# Fitting an antibody Fv to a peptidyl-prolyl cis-trans isomerase

This site on a peptidyl-prolyl cis-trans isomerase poses an awkward chemical problem. A helix mixing charged and greasy side chains lies beside glycine-rich loops with exposed backbone, so a binder must bury surface without stranding polar groups. All structures and binding outcomes here were computed, not measured.

Target: MCCEILGYVRLNTTHGQINLELHCDITPKTCENFIILCKKGYYNGTQFHRSIRHFMIQGGDPTGKGTGGESAWTDAFEDEIRPNLHHEGRGVLSMANSGPATNKSQFFITYRSCKHLDGKHTIFGKNL

Starting Fv: VH: QVQLQQSGADLVRPGASVKLSCTASGFTFTSYYMHWVKQRPEQGLEWIGRIYPGSGKTKYAPKFQDKATLTADTSSNTAYLQLSSLTSEDTAVYYCGRGNWTKSWGQGTTLTVSS VL: DIVMTQSQKLMSTSVGDRVSITCKASQIVDGIVAWYQQKPGQSPKPLIYLASRRFTGVPDRFTGSGSGTDFTLTINNVQSDDLADYFCLQALQDPQTFGAGTKLELK

Predicted structure:
């Protein structure tokens, strides 16, 4: 995948473009992390290494195995949980993690509602 | 404690090859880019390239494309810089560094290429 | 390649002074700039990333600023321990490139 910053983020993938609106005012640290990694080309050539039909697609891991990635902040960073943001419907952009305050580079985009993820993952944008 | 321990100083002949090592501890070796940097007194710091040990994926500066080979051994947490067809221009201190901003640096390895 | 120019190769200062070291990129680098300190016989030490953010443990007398192509490292209340070489780095575009360095010495 290859990122462009155009007032929104465009992911250019082998299967088409994914256009993402970021919630920069609501989840500023998470959005800035994603933007910086895009600008640095961190995501270039990475895969959507985990795709579960009718659930979500996950990427942003340079290893391609779901075990890697690093943040723009030099370390893993805190969650930005917002009570009015929910994993409702298709196209929710959210951070993958391995528990509280473990955000780095991996993210996912929902294909459907994933309410069991509410309060556990930072929602920071949506697919346009 | 993050540590990057580099191999000791080396003296080699022109035309030979050398393999410099950088052994990591205190962090998950497979989760960070490892960078290599060349330093000569008159030419300053030059970025050689990076490797992602978790995948083996590399990127090289064009100047080093045919000079340097980056590898990693995840069983020993060691990154390697191999330099081929050595000339006097390869005499330098070589550093390894970890992460997006090269937050942690090894102590450096002095390579001297002399006939 | 993006050229990072540090036009001041040598700066003389006194303990307690304020010093500004400049770095100019040959094209816009979106603030993806770091600063490093290096003393003789030592590896570089990180000071600043993302133009203005201090690495953990870096004293607050070190500040970074700038945007676009023009970046500045400012050292307030210079200490004798701050006498070193200082390098900027752009990490936006491969190959990553360093400035040639600015040496800070006592008058």

Numbering is sequential along each chain.

## Heavy-chain CDR1 and CDR3, with their neighbors

The first mutant was heavy-chain Tyr32→His + Asn100→Gln. Both original residues touched target Glu70, and Asn100 also contacted Lys40, Tyr42 and the Ser71 backbone. The model estimated that the pair boosted binding, making it the working design. His32 still met Glu70, while Gln100 kept Tyr42 and Glu70 but lost the other two. The contacts don't explain the gain.

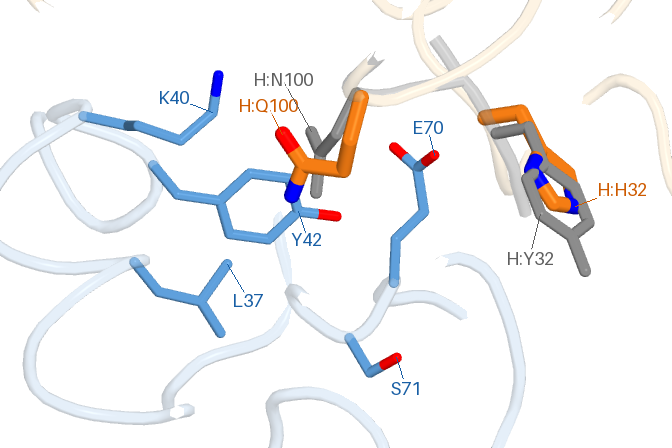
Heavy-chain Tyr32→His + Asn100→Gln near target Lys40, Tyr42, Glu70 and Ser71, with old side chains gray, new ones orange and target residues blue. Each close-up shows one of several predicted models, with close polar atoms joined by dashes; the discussion ignores those that don't recur across predictions.

Heavy-chain Gln100→His replaced that glutamine against target Tyr42 and Glu70. The predicted complex was less stable. Histidine added contacts with target Leu37, Lys40 and Ser71, so perhaps a rigid ring fitted this crowded spot less comfortably than an amide.

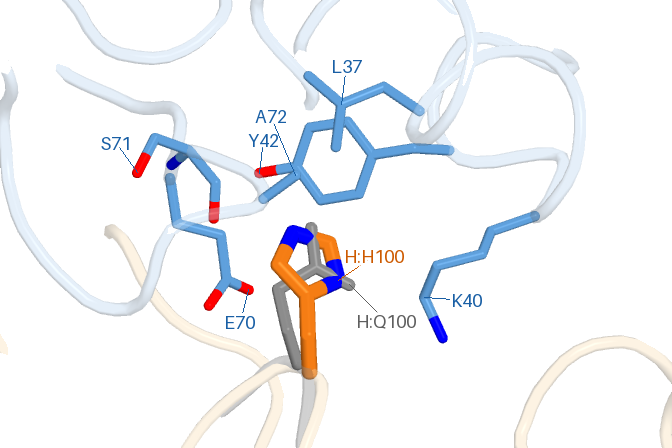
Heavy-chain Gln100→His among target Leu37, Lys40, Tyr42 and Glu70.

Heavy-chain Gly99→Asn + light-chain Tyr49→His changed a glycine grazing target Glu70 and a tyrosine lying against Trp73 and Thr74. The computed verdict was much worse. No reliable binding arrangement emerged, leaving the cause open.

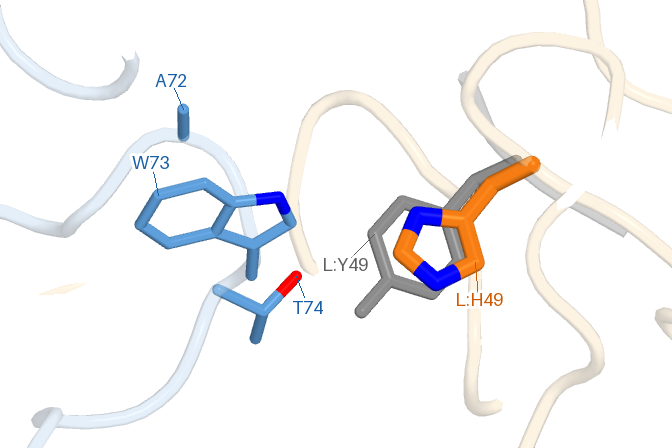
Light-chain Tyr49→His beside target Ala72, Trp73 and Thr74.

In heavy-chain Ser31→Pro + Gly54→Ala, the serine had hydrogen-bonded to the target Thr67 backbone, and the glycine had skimmed Thr63 and Lys65. Predicted binding diminished. Ala54 met Thr63, but proline could not donate the serine's bond, and heavy-chain Tyr52 lost its bond to target Gly69. The loops may have seated less well.

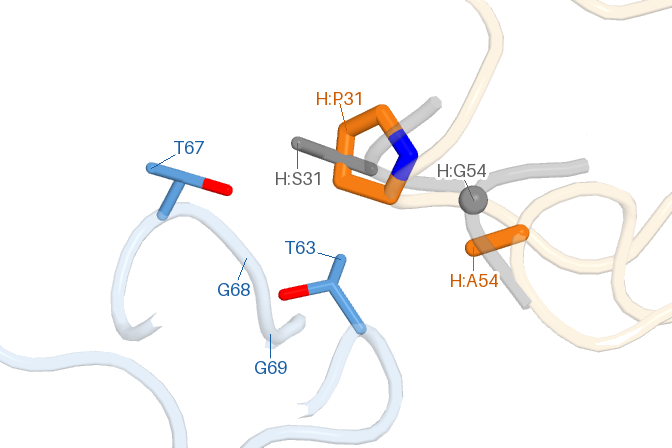
Heavy-chain Ser31→Pro + Gly54→Ala near target Thr63, Thr67 and Gly69.

Heavy-chain Ser55→Asn + Lys103→Ala altered a serine brushing target Pro62 and a lysine that touched Thr74 and formed a salt bridge with Asp75. The modelled complex was about equally stable, so neither mutation was kept. Asn55 bonded to the Pro62 backbone while Ala103 lost contact, possibly an even trade.

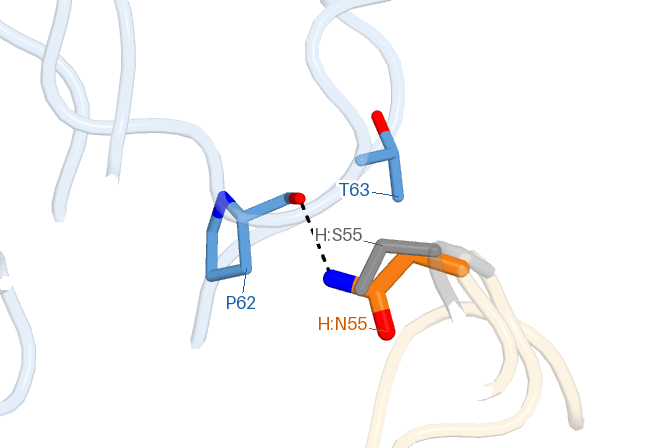
Heavy-chain Ser55→Asn beside target Pro62 and Thr63.

Heavy-chain Lys103→Gln changed that same lysine alone. The computed verdict was an improvement, and this became the working design. Gln103 only grazed target Thr74, but heavy-chain Gln100 gained packing and a backbone hydrogen bond with target Lys40, and light-chain Ile32 reached Lys39. Giving up the salt bridge may have let the Fv settle against the helix.

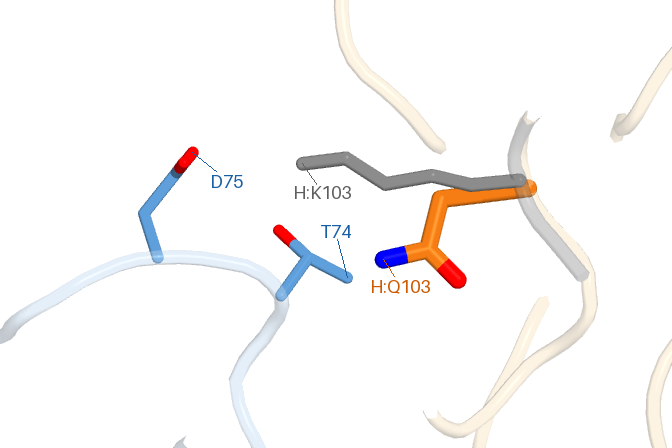
Heavy-chain Lys103→Gln near target Thr74 and Asp75.

## The contacts around target Tyr42 and Thr67

Heavy-chain Tyr33→Asn + light-chain Tyr49→Gln removed two rings, one on target Tyr42 and the other on Trp73 and Thr74. The model estimated little change in binding, and the working design stayed. Gln49 made only faint contact, but Asn33 added a hydrogen bond to target Glu70, and heavy-chain Gln100 found Ser71 and Thr74. New polar contacts may have offset lost packing.

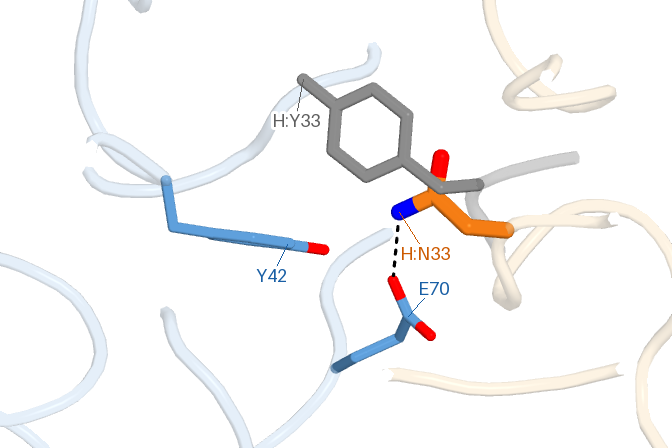
Heavy-chain Tyr33→Asn beside target Tyr42 and Glu70.

Heavy-chain Tyr33→Ile + Gly54→Leu revisited the ring on target Tyr42 and the glycine near Thr63 and Lys65. The complex was predicted to be less stable. Ile33 preserved the tyrosine's contacts and Leu54 packed against both its neighbors, but heavy-chain Tyr52 lost target Thr63 and Gly69. As with alanine, a side chain at 54 may have displaced the loop.

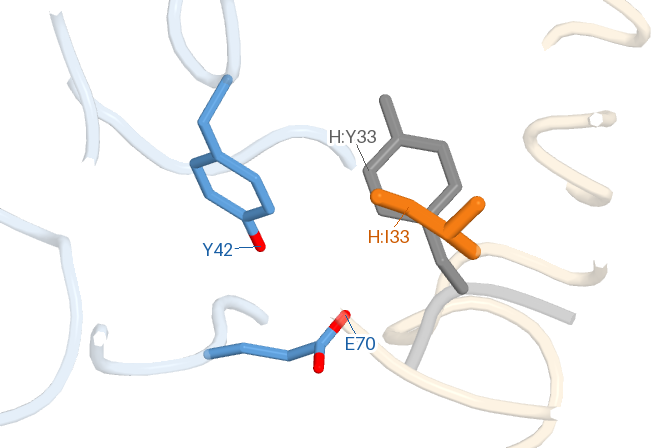
Heavy-chain Tyr33→Ile next to target Tyr42 and Glu70.

Heavy-chain Ser31→Leu + light-chain Asp30→Gln replaced the hydrogen-bond partner of target Thr67 and the salt-bridge partner of Lys39. The computed verdict was far worse. Both interactions vanished, Leu31 hardly engaged, and other contacts with target Lys39, Lys40 and Asn44 went too. Loosening two separate anchors was a plausible cause.

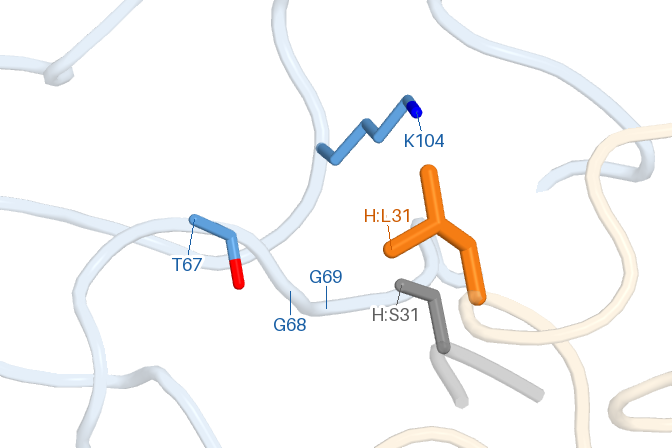
Heavy-chain Ser31→Leu near target Thr67, Gly68 and Lys104.

Heavy-chain Ser31→Lys + light-chain Ile32→Met changed the same serine and an isoleucine resting on target Lys39 and Lys40. Binding fell in the model. Lys31 kept the Thr67 bond but approached target Lys104, while Met32 added Ile36 and heavy-chain Gln100 lost its bond to Lys40. Charge repulsion or a disturbed helix contact could have been responsible.

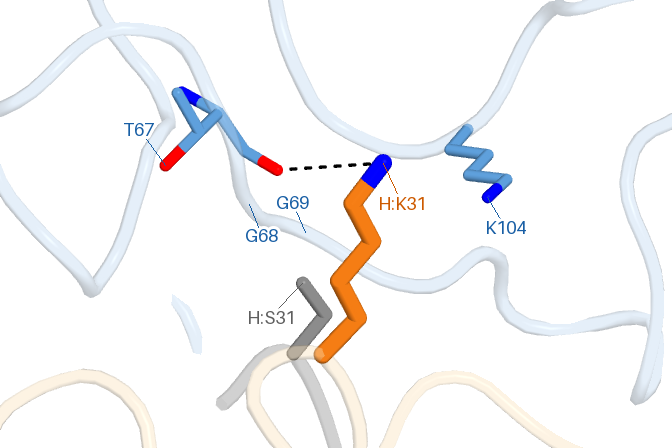
Heavy-chain Ser31→Lys near target Thr67, Gly68 and Lys104.

Heavy-chain His32→Asn swapped a residue that by now only brushed target Glu70. Predicted stability was essentially equal, and histidine stayed. Asn32 packed against Glu70, suggesting that either polar side chain would serve.

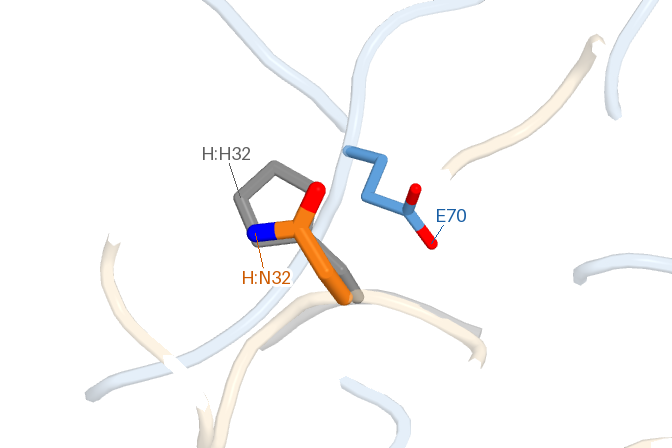
Heavy-chain His32→Asn beside target Glu70.

## Heavy-chain CDR2 and the Pro62 loop

In heavy-chain Tyr52→Phe + Ser55→Arg, the tyrosine had covered target Pro62 and Thr63 and bonded to the Gly69 backbone, while the serine sat loosely nearby. The computed verdict was worse. Phe52 kept the packing without the bond, and Arg55 bonded to Thr63. However, heavy-chain Ser31 and Tyr33 lost their bonds to target Thr67 and Glu70, suggesting that the pair unsettled CDR1.

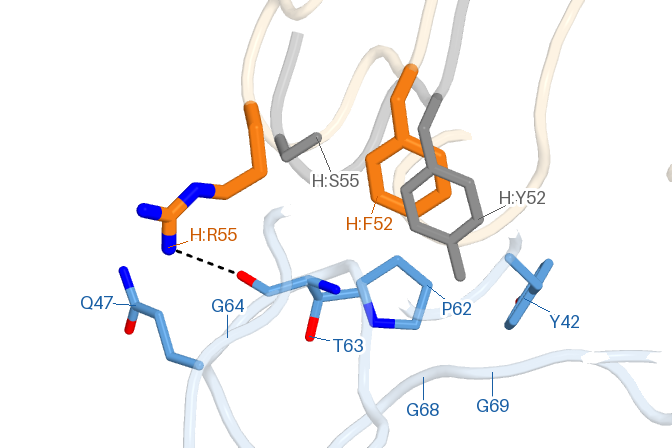
Heavy-chain Tyr52→Phe + Ser55→Arg near target Pro62, Thr63 and Gly69.

Heavy-chain Lys57→Asn shortened a side chain bonded to the target Asn44 backbone. The model estimated roughly unchanged binding, so lysine remained. Asn57 merely grazed target Pro62, implying that the lost bond was worth little.

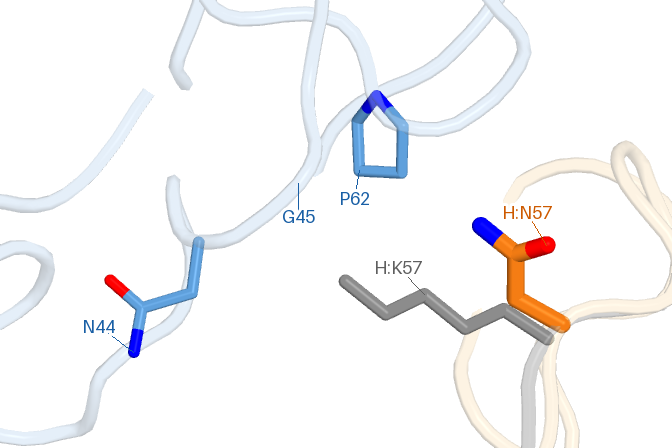
Heavy-chain Lys57→Asn near target Asn44 and Pro62.

Heavy-chain Tyr52→Leu + Ser55→Asn again changed the two residues facing target Pro62 and Thr63. The predicted complex was more stable, and it became the working design. Leu52 kept the packing without the Gly69 bond, and Asn55 bonded to the backbone of both residues. Heavy-chain Tyr33 also reached target Pro62, and heavy-chain Gly54 bonded to Lys65. The smaller leucine may have let the loop approach more closely, though neither mutation was tested alone.

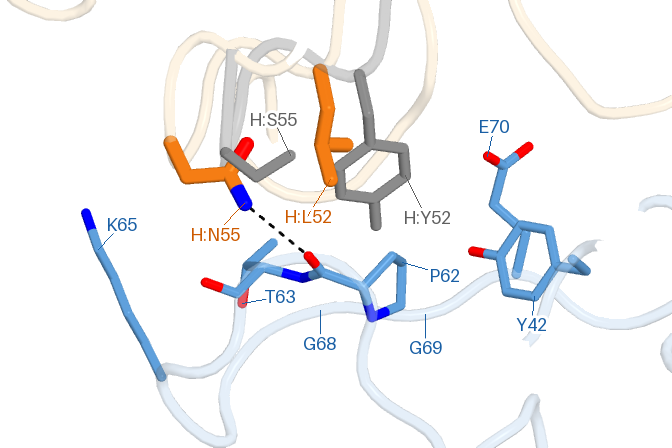
Heavy-chain Tyr52→Leu + Ser55→Asn near target Pro62, Thr63 and Lys65.

## The light-chain side

Light-chain Gln96→Glu put a charge at a position with no persistent target contact. The computed verdict was steady, and the mutation was dropped. Glutamate found no partner either, which probably explained the indifference.

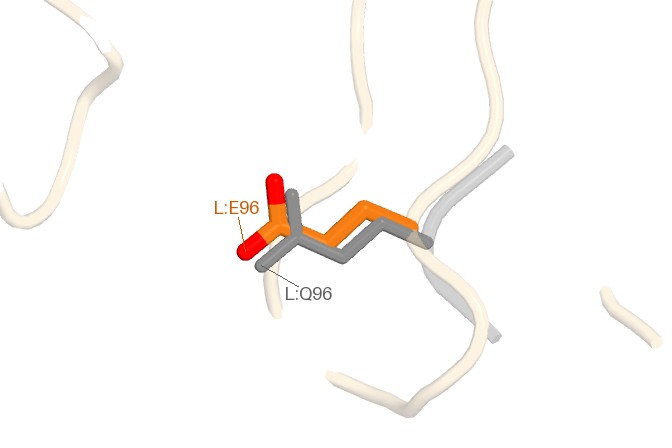
Light-chain Gln96→Glu, with no target residue close enough to draw.

Heavy-chain Ser31→Lys + light-chain Tyr49→Arg replaced the serine bonded to target Thr67 and the ring on Trp73 and Thr74. The model estimated sharply diminished binding. Lys31 lost the bond and again neared target Lys104, while Arg49 and light-chain Phe55 both lost Thr74. Repulsion and poorer packing probably outweighed new hydrogen bonds from heavy-chain His32 and Gln100.

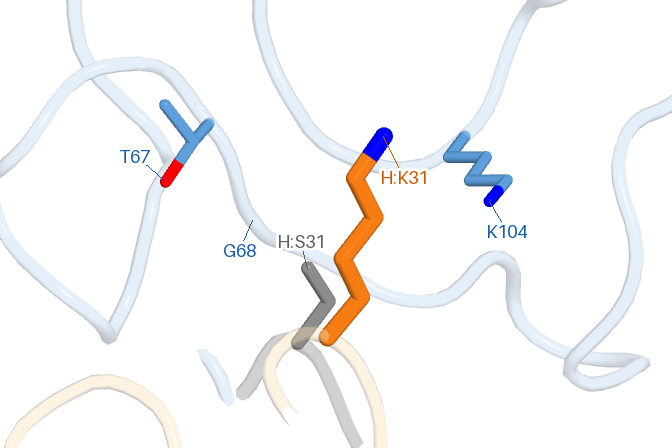
Heavy-chain Ser31→Lys beside target Thr67, Gly68 and Lys104.

Light-chain Leu50→Phe enlarged a residue lying against target Ile36 and Trp73. The modelled complex was less stable. Phe50 kept Ile36 but traded Trp73 for Glu32, and heavy-chain Asn55 lost its bond to target Thr63. The ring was probably a poorer shape for this hydrophobic patch.

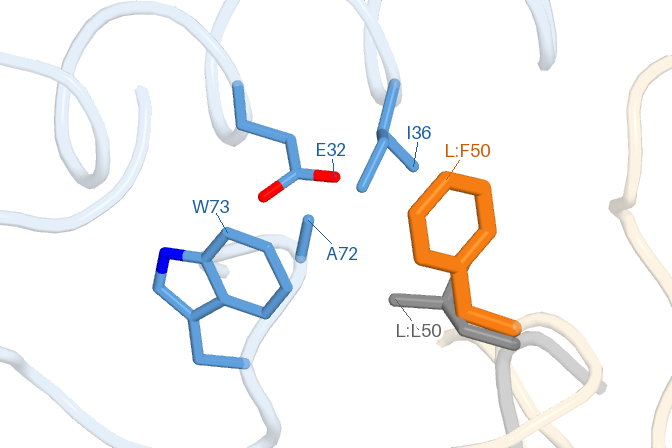
Light-chain Leu50→Phe among target Glu32, Ile36 and Trp73.

## What this target wants

The best design carried heavy-chain Tyr32→His + Tyr52→Leu + Ser55→Asn + Asn100→Gln + Lys103→Gln. It was predicted to bind far better than the start, with a confidently modelled interface.

Final Fv: VH: QVQLQQSGADLVRPGASVKLSCTASGFTFTSHYMHWVKQRPEQGLEWIGRILPGNGKTKYAPKFQDKATLTADTSSNTAYLQLSSLTSEDTAVYYCGRGQWTQSWGQGTTLTVSS VL: DIVMTQSQKLMSTSVGDRVSITCKASQIVDGIVAWYQQKPGQSPKPLIYLASRRFTGVPDRFTGSGSGTDFTLTINNVQSDDLADYFCLQALQDPQTFGAGTKLELK

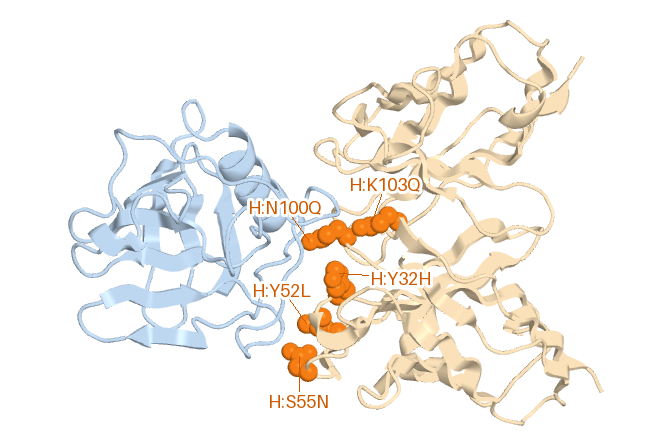
The final complex, with the target pale blue, the binder pale orange and side chains that differ from the start as orange spheres.

The predictions favor compact, neutral side chains facing the target's loops. On the heavy chain, that means Ser31 bonding to target Thr67, and Leu52 with Asn55 against Pro62 and Thr63, with glycine retained at 54. In the center, they favor heavy-chain Gln100 against target Lys40, Tyr42 and Glu70, and glutamine over lysine at heavy-chain 103.

On the light chain, they favor Leu50 against target Ile36 and Trp73. The best design also kept light-chain Tyr49 beside Trp73, Asp30 and Ile32 along target Lys39 and Lys40, and Arg53 paired with target Glu32.

The predictions argue against rings at heavy-chain 100 and light-chain 50. Positive charge near target Lys104 and added bulk at heavy-chain 54 also look risky, although both were seen only in double mutants.